Biochemist: The target is a DUF4325 domain-containing protein from Pseudomonadota, or possibly one domain of it.

Target sequence: MHIFIKDLVGANALTMTDGQKVFDAIHPNLKRDEAVILDFEGVNIFATPFFNAAVGRLLSDLSSDVLRDRLIFRNLSPLGSSVLRRVIENAKEYYGSTAAGRKIVDDAIADPHSHR

Starting minibinder: SDDDEDEEILKEFEKGIAILEKEYDKKAQKLEKKFSKILKKLDKDGESDEAKEKALEEFLRKLYRFNKQFDKDADKILKKYSKKKKRLRKRKQ

Co-folded model of the target and the binder:
């Protein structure tokens, strides 16, 4: 899957609302262990709430290994990369610092068709 | 010139967003420090995973409110920028 961020949210990756659009577009593929390319060509401005919603929230029910192996960033400026790095580091702390964070991720991965 | 005016509008927009981002980061950092202190105390007191889950949920709820406020403020700035660009385009016609 190859997603052009500019097509979903425009040239400014700012808001939680726009981040939600990206999350909704990519989360199903990542849940199936399918690779996703996020392409930031033509995106000029980046803010923390966008990346929190689009990427940070993925760590609530996906492992950081899945994100590292399946989520690929293209054409992300040094500034955008810096913001993203901080977001991911903080999200690992949020969701990995309690058993609740791990349990939420574990529950989200559970097969709804389980015979239990 | 038109190019100078376009650049000035963009710089104004970028400055407005940078101010919002800085304000957001300050609030989020304070909230994160409070949450970290709460978790350390719960660990020290041997509290249950349920107590830690409650603390995490409250932290995330407050962070969500900060995100919603940022969206509202950023949307105001975006609307101003869009109006200024639209007026500049009409003046060229």
């Amino acid at each position: 899957m190859h997603i052009f961020i500019k097509d979903l949210v425009g040239a400014n990756a700012l808001t939680m609302t726009d981040g939600q659009k990206v999350f909704d577009a990519i989360h199903p593929n990542l849940k199936r262990d399918e690779a996703v390319i996020l392409d930031f060509e033509g995106v000029n401005i980046f803010a923390t709430p966008f990346f929190n919603a689009a990427v940070g929230r993925l760590l609530s029910d996906l492992s950081s290994d899945v994100l590292r192996d399946r989520l690929i960033f293209r054409n992300l400026s040094p500034l955008g990369s810096s913001v993203l790095r901080r977001v991911i580091e903080n999200a690992k702390e949020y969701y990995g610092s309690t058993a609740a964070g791990r349990k939420i991720v574990d529950d989200a991965i559970a097969d709804p068709h389980s015979h239990r | 010139s038109d190019d100078d005016e376009d650049e000035e509008i963009l710089k104004e927009f970028e400055k407005g967003i940078a101010i919002l981002e800085k304000e957001y980061d300050k609030k989020a950092q304070k909230l994160e420090k409070k949450f970290s202190k709460i978790l350390k105390k719960l660990d020290k007191d041997g509290e249950s995973d349920e107590a830690k889950e409650k603390a995490l949920e409250e932290f995330l709820r407050k962070l969500y409110r900060f995100n919603k406020q940022f969206d509202k403020d950023a949307d105001k700035i975006l609307k101003k920028y869009s109006k200024k660009k639209k007026r500049l385009r009409k003046r060229k016609q």

Where do they meet?

Structural biologist: The binder's two helices cover target loop residues L14, I45 and A47, and helical residues including M16, T48 and Y94. All structures and outcomes here are computed rather than measured.

Biochemist: What do the binder substitutions D3E, L10Y and E21D do?

Structural biologist: In helix 1, D3 and L10 have no stable partners, while E21 contacts target A47 and hydrogen-bonds to T48. The variant is predicted to strengthen binding and becomes the reference, the design we build on and compare against. Y10 reaches target I45, and D21 keeps the bond to T48's backbone. Covering I45 may help, though no substitution is isolated.

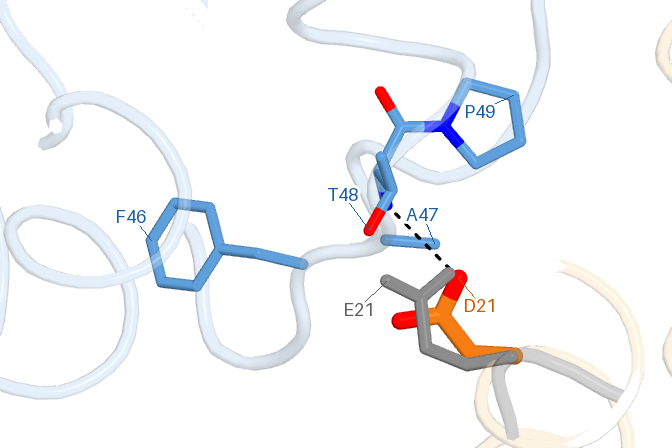
E21D beside target A47 and T48, with the old side chain gray, the new orange and target residues blue. Throughout, dashed lines are the polar contacts of just the one model drawn; the text follows the consensus of the predictions, so the two can differ.

Biochemist: And D25Q with D49E?

Structural biologist: D25 hydrogen-bonds to target T48 and forms a salt bridge with R86; D49, in helix 2, touches target A99. The pair is predicted to improve binding and is carried forward. Q25 keeps the hydrogen bond without the salt bridge, E49 grazes target T98 and A99, and binder L60 gains contact with target Y94. That packing might contribute.

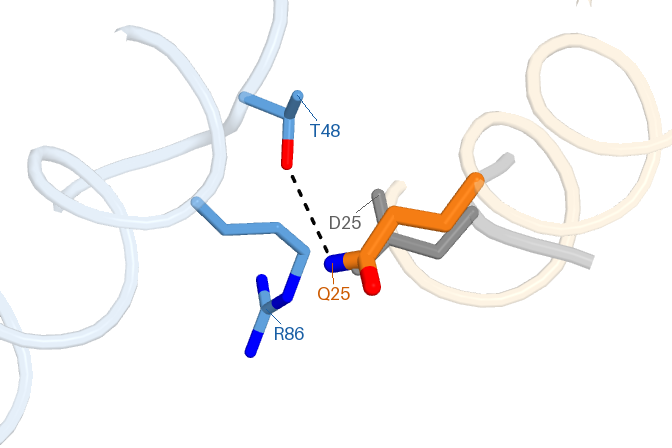
D25Q near target T48 and R86.

Biochemist: What about L63Y?

Structural biologist: L63, in helix 2, only brushes target Y94. Tyrosine is predicted to weaken binding, so leucine stays. Y63 does hydrogen-bond to target N52, but perhaps the larger ring fits poorly.

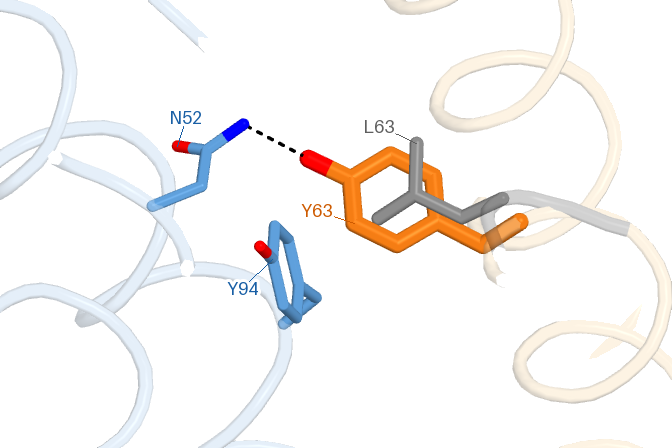
L63Y with target N52 and Y94.

Biochemist: How do Y24M, L60K and D71N fare?

Structural biologist: Y24 rests against target T48 and P49 and hydrogen-bonds to N52. L60 contacts target Y94, Y95 and V105. D71 touches target T15 and hydrogen-bonds to the M16 and T17 backbone and T17's side chain. Together the substitutions are predicted to impair binding greatly. No reliable bound arrangement emerges, so contacts cannot identify the cause.

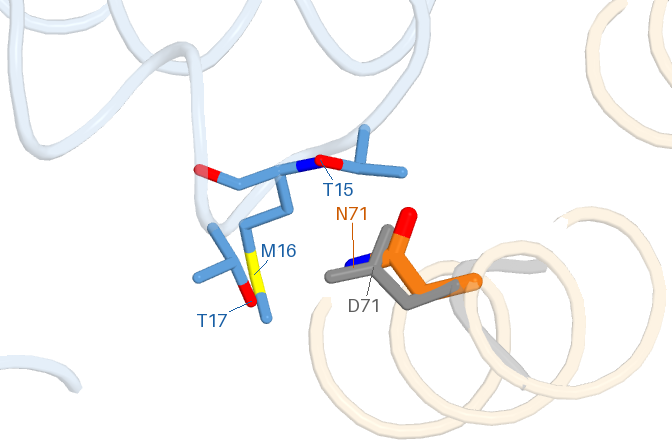
D71N overlaid on the reference pose, by target T15, M16 and T17.

Biochemist: And L60D with D71E?

Structural biologist: These replace the leucine against target Y94 and Y95 and the aspartate bonded to M16 and T17. They are predicted to weaken binding sharply, and the binder's placement is uncertain. Charge may be costly on a hydrophobic patch, or glutamate too long for those bonds.

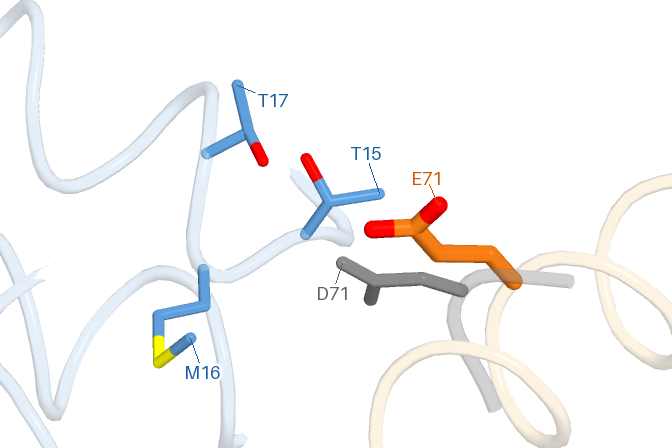
D71E alongside target T15, M16 and T17.

Biochemist: What happens with Y24F and Y64D?

Structural biologist: Y24 bonds to target N52, and Y64, in helix 2, leans on target M16. This variant is predicted to impair binding. F24 still contacts target T48 and P49 but lacks the bonding hydroxyl, while D64 scarcely reaches M16. Either loss could matter.

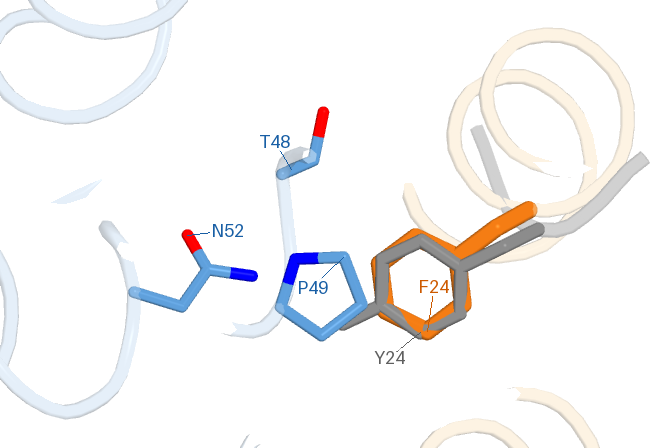
Y24F with target T48, P49 and N52.

Biochemist: What about L60Y and D71Y?

Structural biologist: L60 sits against the target's Y94 and Y95, and D71 bonds to its M16 and T17. The pair is predicted to weaken binding severely, with no dependable pose. A bulky ring probably cannot mimic a small carboxylate, although Y60 may also contribute.

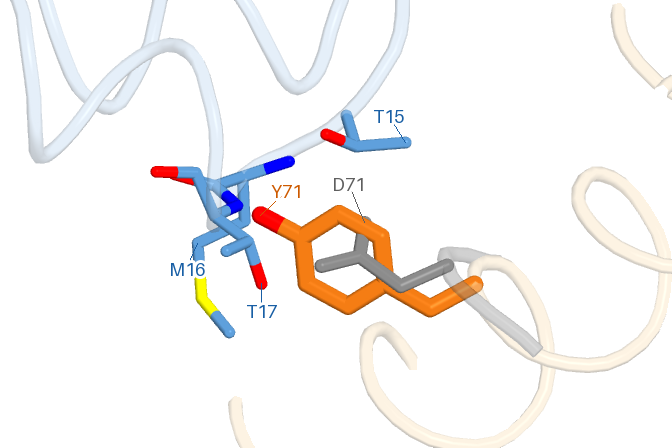
D71Y overlaid on the reference pose, near target T15, M16 and T17.

Biochemist: And Y24S, F35I and E53L?

Structural biologist: Y24 covers target T48 and P49, F35 meets target Y94, and E53 contacts target A100 and I104. The combination is predicted to impair binding. S24 and I35 have no lasting contacts, and L53 just skims target T98, suggesting that the lost rings supply useful packing.

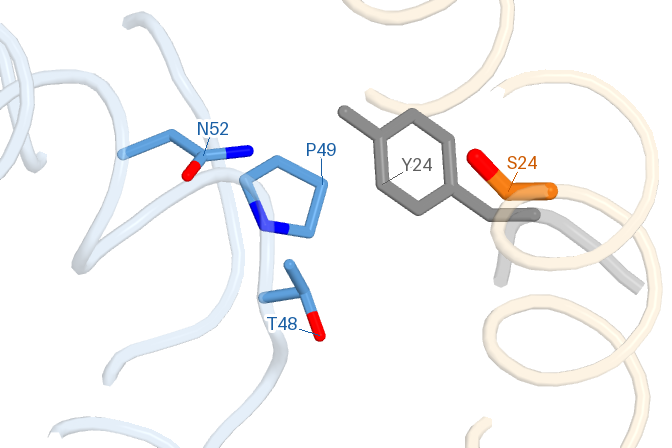
Y24S beside target T48, P49 and N52.

Biochemist: How about K68E with F70G?

Structural biologist: In helix 2, K68 grazes target M16, while F70 nestles among target L14, A47 and P49. These substitutions are predicted to weaken binding greatly, leaving the pose unresolved. Glycine removes the ring and tends to destabilize helices, though the charge reversal may matter too.

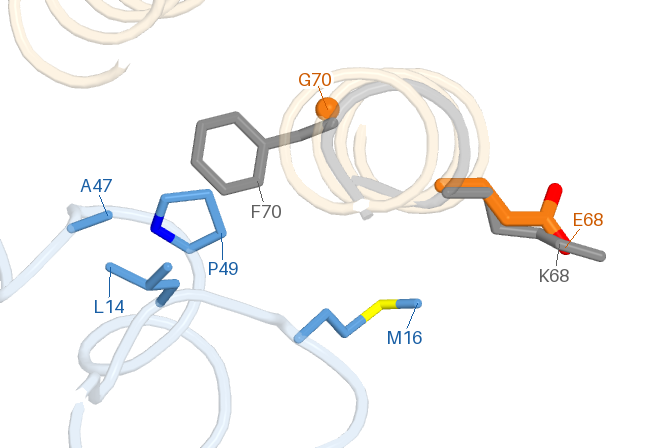
F70G and K68E overlaid on the reference pose, with target L14, M16, A47 and P49.

Biochemist: What does L39I do?

Structural biologist: L39, in helix 1, lightly touches target S97. Isoleucine is predicted to strengthen binding greatly and joins the reference. I39 has no persistent target contact, but binder E53 and L56 now meet target T98. The effect may be indirect; the contacts hardly explain its size.

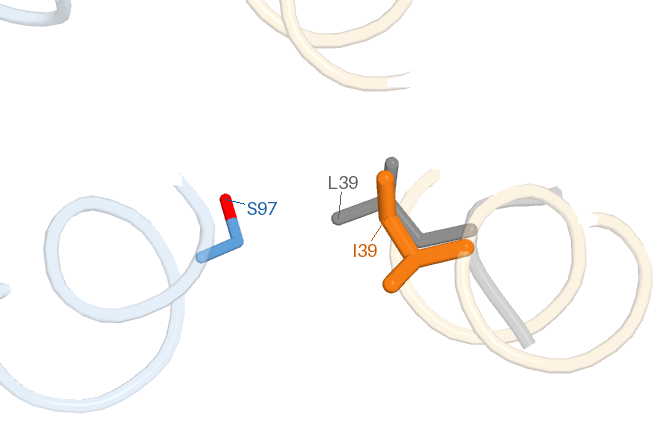
L39I near target S97.

Biochemist: And D21L with R61Q?

Structural biologist: D21 hydrogen-bonds to target T48's backbone and side chain; R61 lies near the like-charged target R116. The variant is predicted to impair binding severely. L21 touches only target A47, Q61 has no regular partner, and the binder loses contacts with target I45 and N52. Losing the polar anchor probably outweighs any relief of repulsion.

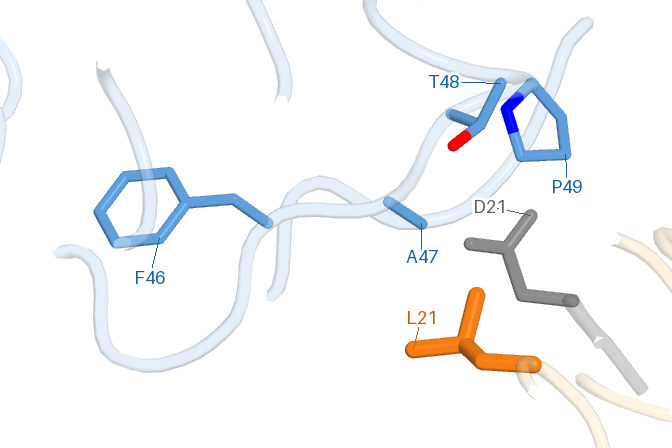
D21L beside target A47 and T48.

Biochemist: What about L56P and Y64L?

Structural biologist: L56 contacts target T98, and Y64 target M16 and I109. Replacing both is predicted to weaken binding sharply. There is no trustworthy pose, but proline plausibly disrupts helix 2.

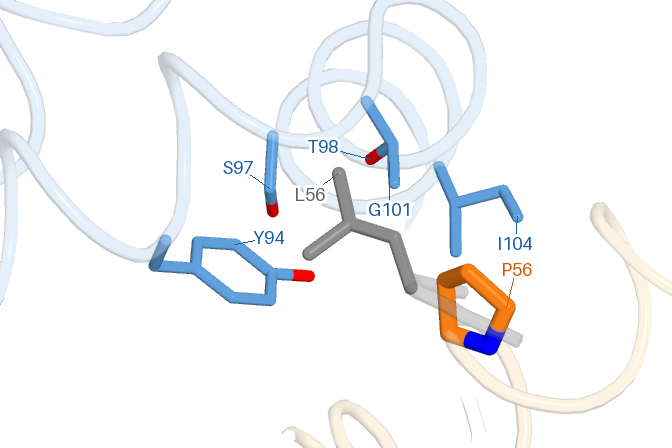
L56P with target Y94, S97, T98, G101 and I104.

Biochemist: How do E32L and D75E fare?

Structural biologist: E32, in helix 1, lies against target Y94; D75, in helix 2, brushes target T15. They are predicted to improve binding, and both are kept. L32 spans target N90, E93 and Y94, binder S36 gains a hydrogen bond to E93, and E75 has no stable contact. Leucine may pack better while removing repulsion from E93.

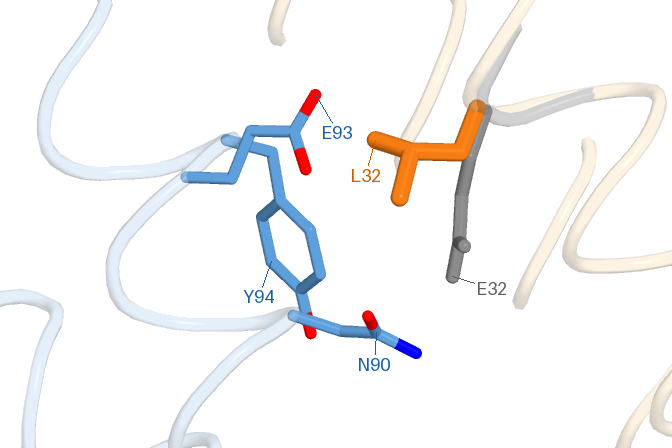
E32L beside target N90, E93 and Y94.

Biochemist: And E12K, Y24F and K85Q?

Structural biologist: Only Y24 consistently engages the target, at T48, P49 and N52. Predicted binding is essentially unchanged, so the reference stands. F24 retains the packing without the hydrogen bond, suggesting that the ring matters more than the hydroxyl.

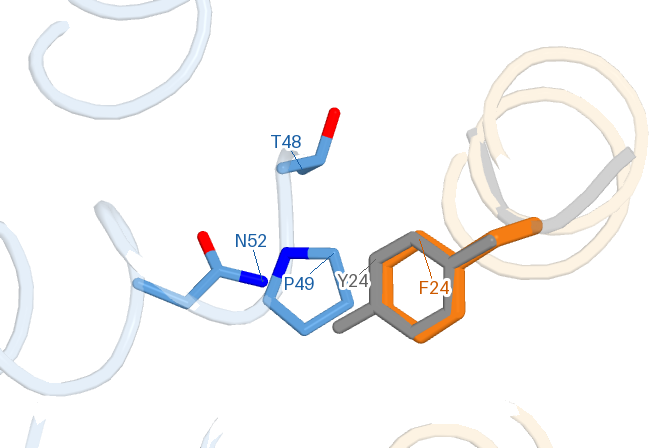
Y24F by target T48, P49 and N52, with the reference binder overlaid on the new pose.

Biochemist: What about L32Q, I39S and N67V?

Structural biologist: L32 contacts target N90, E93 and Y94, I39 now touches target S97, and N67 meets target M16. The trio is predicted to impair binding greatly, without a convincing pose. Lost hydrophobic packing is one possible cause, valine's poorer fit another.

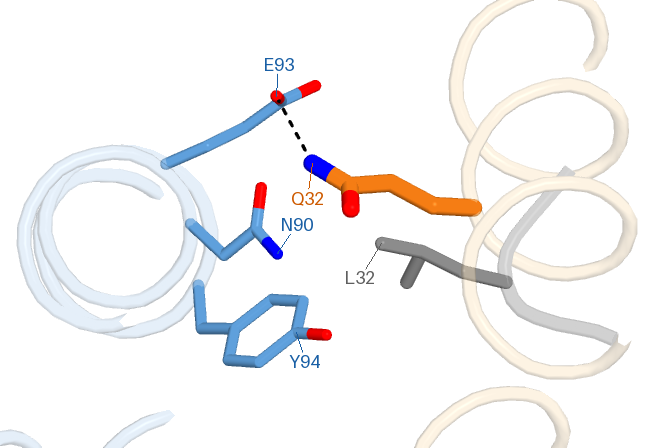
L32Q with target N90, E93 and Y94.

Biochemist: And L60F, Y64L and D71S?

Structural biologist: L60 meets target Y94 and Y95, Y64 touches target M16, and D71 bonds to target M16 and T17. This variant is predicted to weaken binding greatly. F60 additionally reaches target I104 and V105, and L64 still touches M16, but S71 merely grazes target T15. Extra packing apparently cannot replace the hydrogen bonds, though binder E49 also loses its hold on target A99.

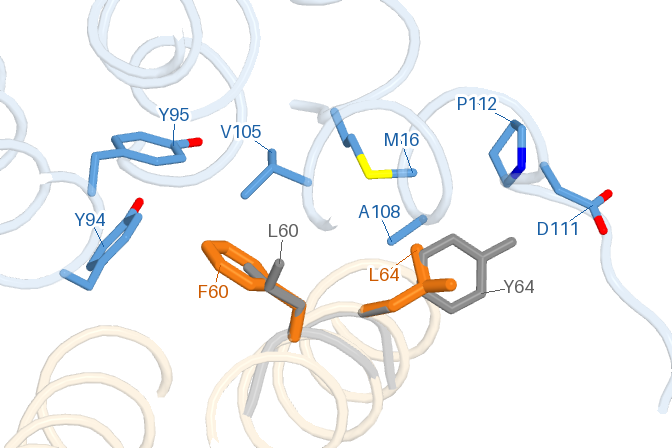
L60F and Y64L near target M16, Y94, Y95 and V105, with the reference binder overlaid on the new pose.

Biochemist: What do Y24F and Y64D do on the current reference?

Structural biologist: Y24 still bonds to target N52, and Y64 contacts target M16. This time the pair is predicted to leave binding about the same, and it is not kept. The bond disappears and the M16 contact fades as before, so these contacts do not explain the different outcome.

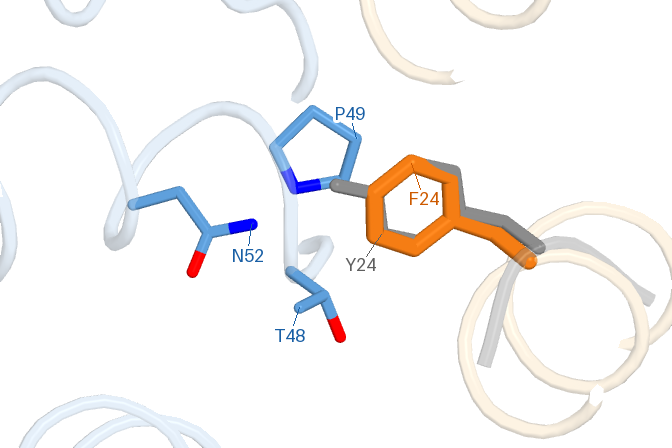
Y24F alongside target T48, P49 and N52.

Biochemist: Which design is best overall?

Structural biologist: The one carrying D3E, L10Y, E21D, D25Q, E32L, L39I, D49E and D75E, which together are predicted to strengthen binding greatly over the start.

Final sequence: SDEDEDEEIYKEFEKGIAILDKEYQKKAQKLLKKFSKIIKKLDKDGESEEAKEKALEEFLRKLYRFNKQFDKDAEKILKKYSKKKKRLRKRKQ

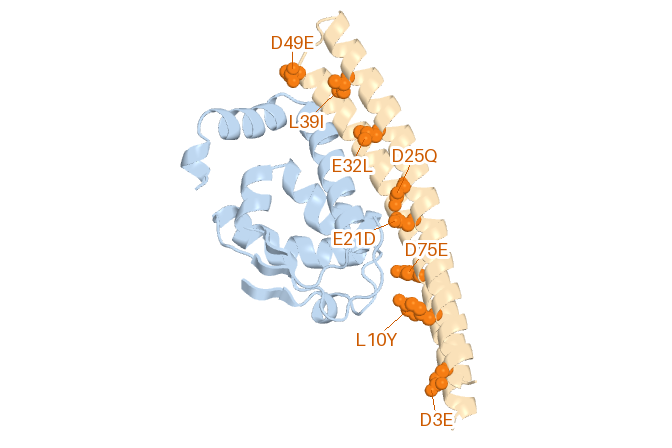
The final complex, with the target pale blue, the binder pale orange and substituted side chains as orange spheres.

Biochemist: What does this target want from a binder?

Structural biologist: The predictions favor short carboxylates at binder positions 21 and 71, bonding to the target backbone at T48 and at M16 and T17, respectively. They favor aromatic rings at binder 24 and 70 around target P49, with the hydroxyl at 24 apparently optional. Around target Y94, the preferred design places hydrophobic L32, F35, L56 and L60, and isoleucine beats leucine at binder 39.

They disfavor tyrosine at binder 63, and variants that replace either aspartate or put proline or glycine into helix 2. Only L39I and L63Y are isolated, so the other preferences are inferred from combinations.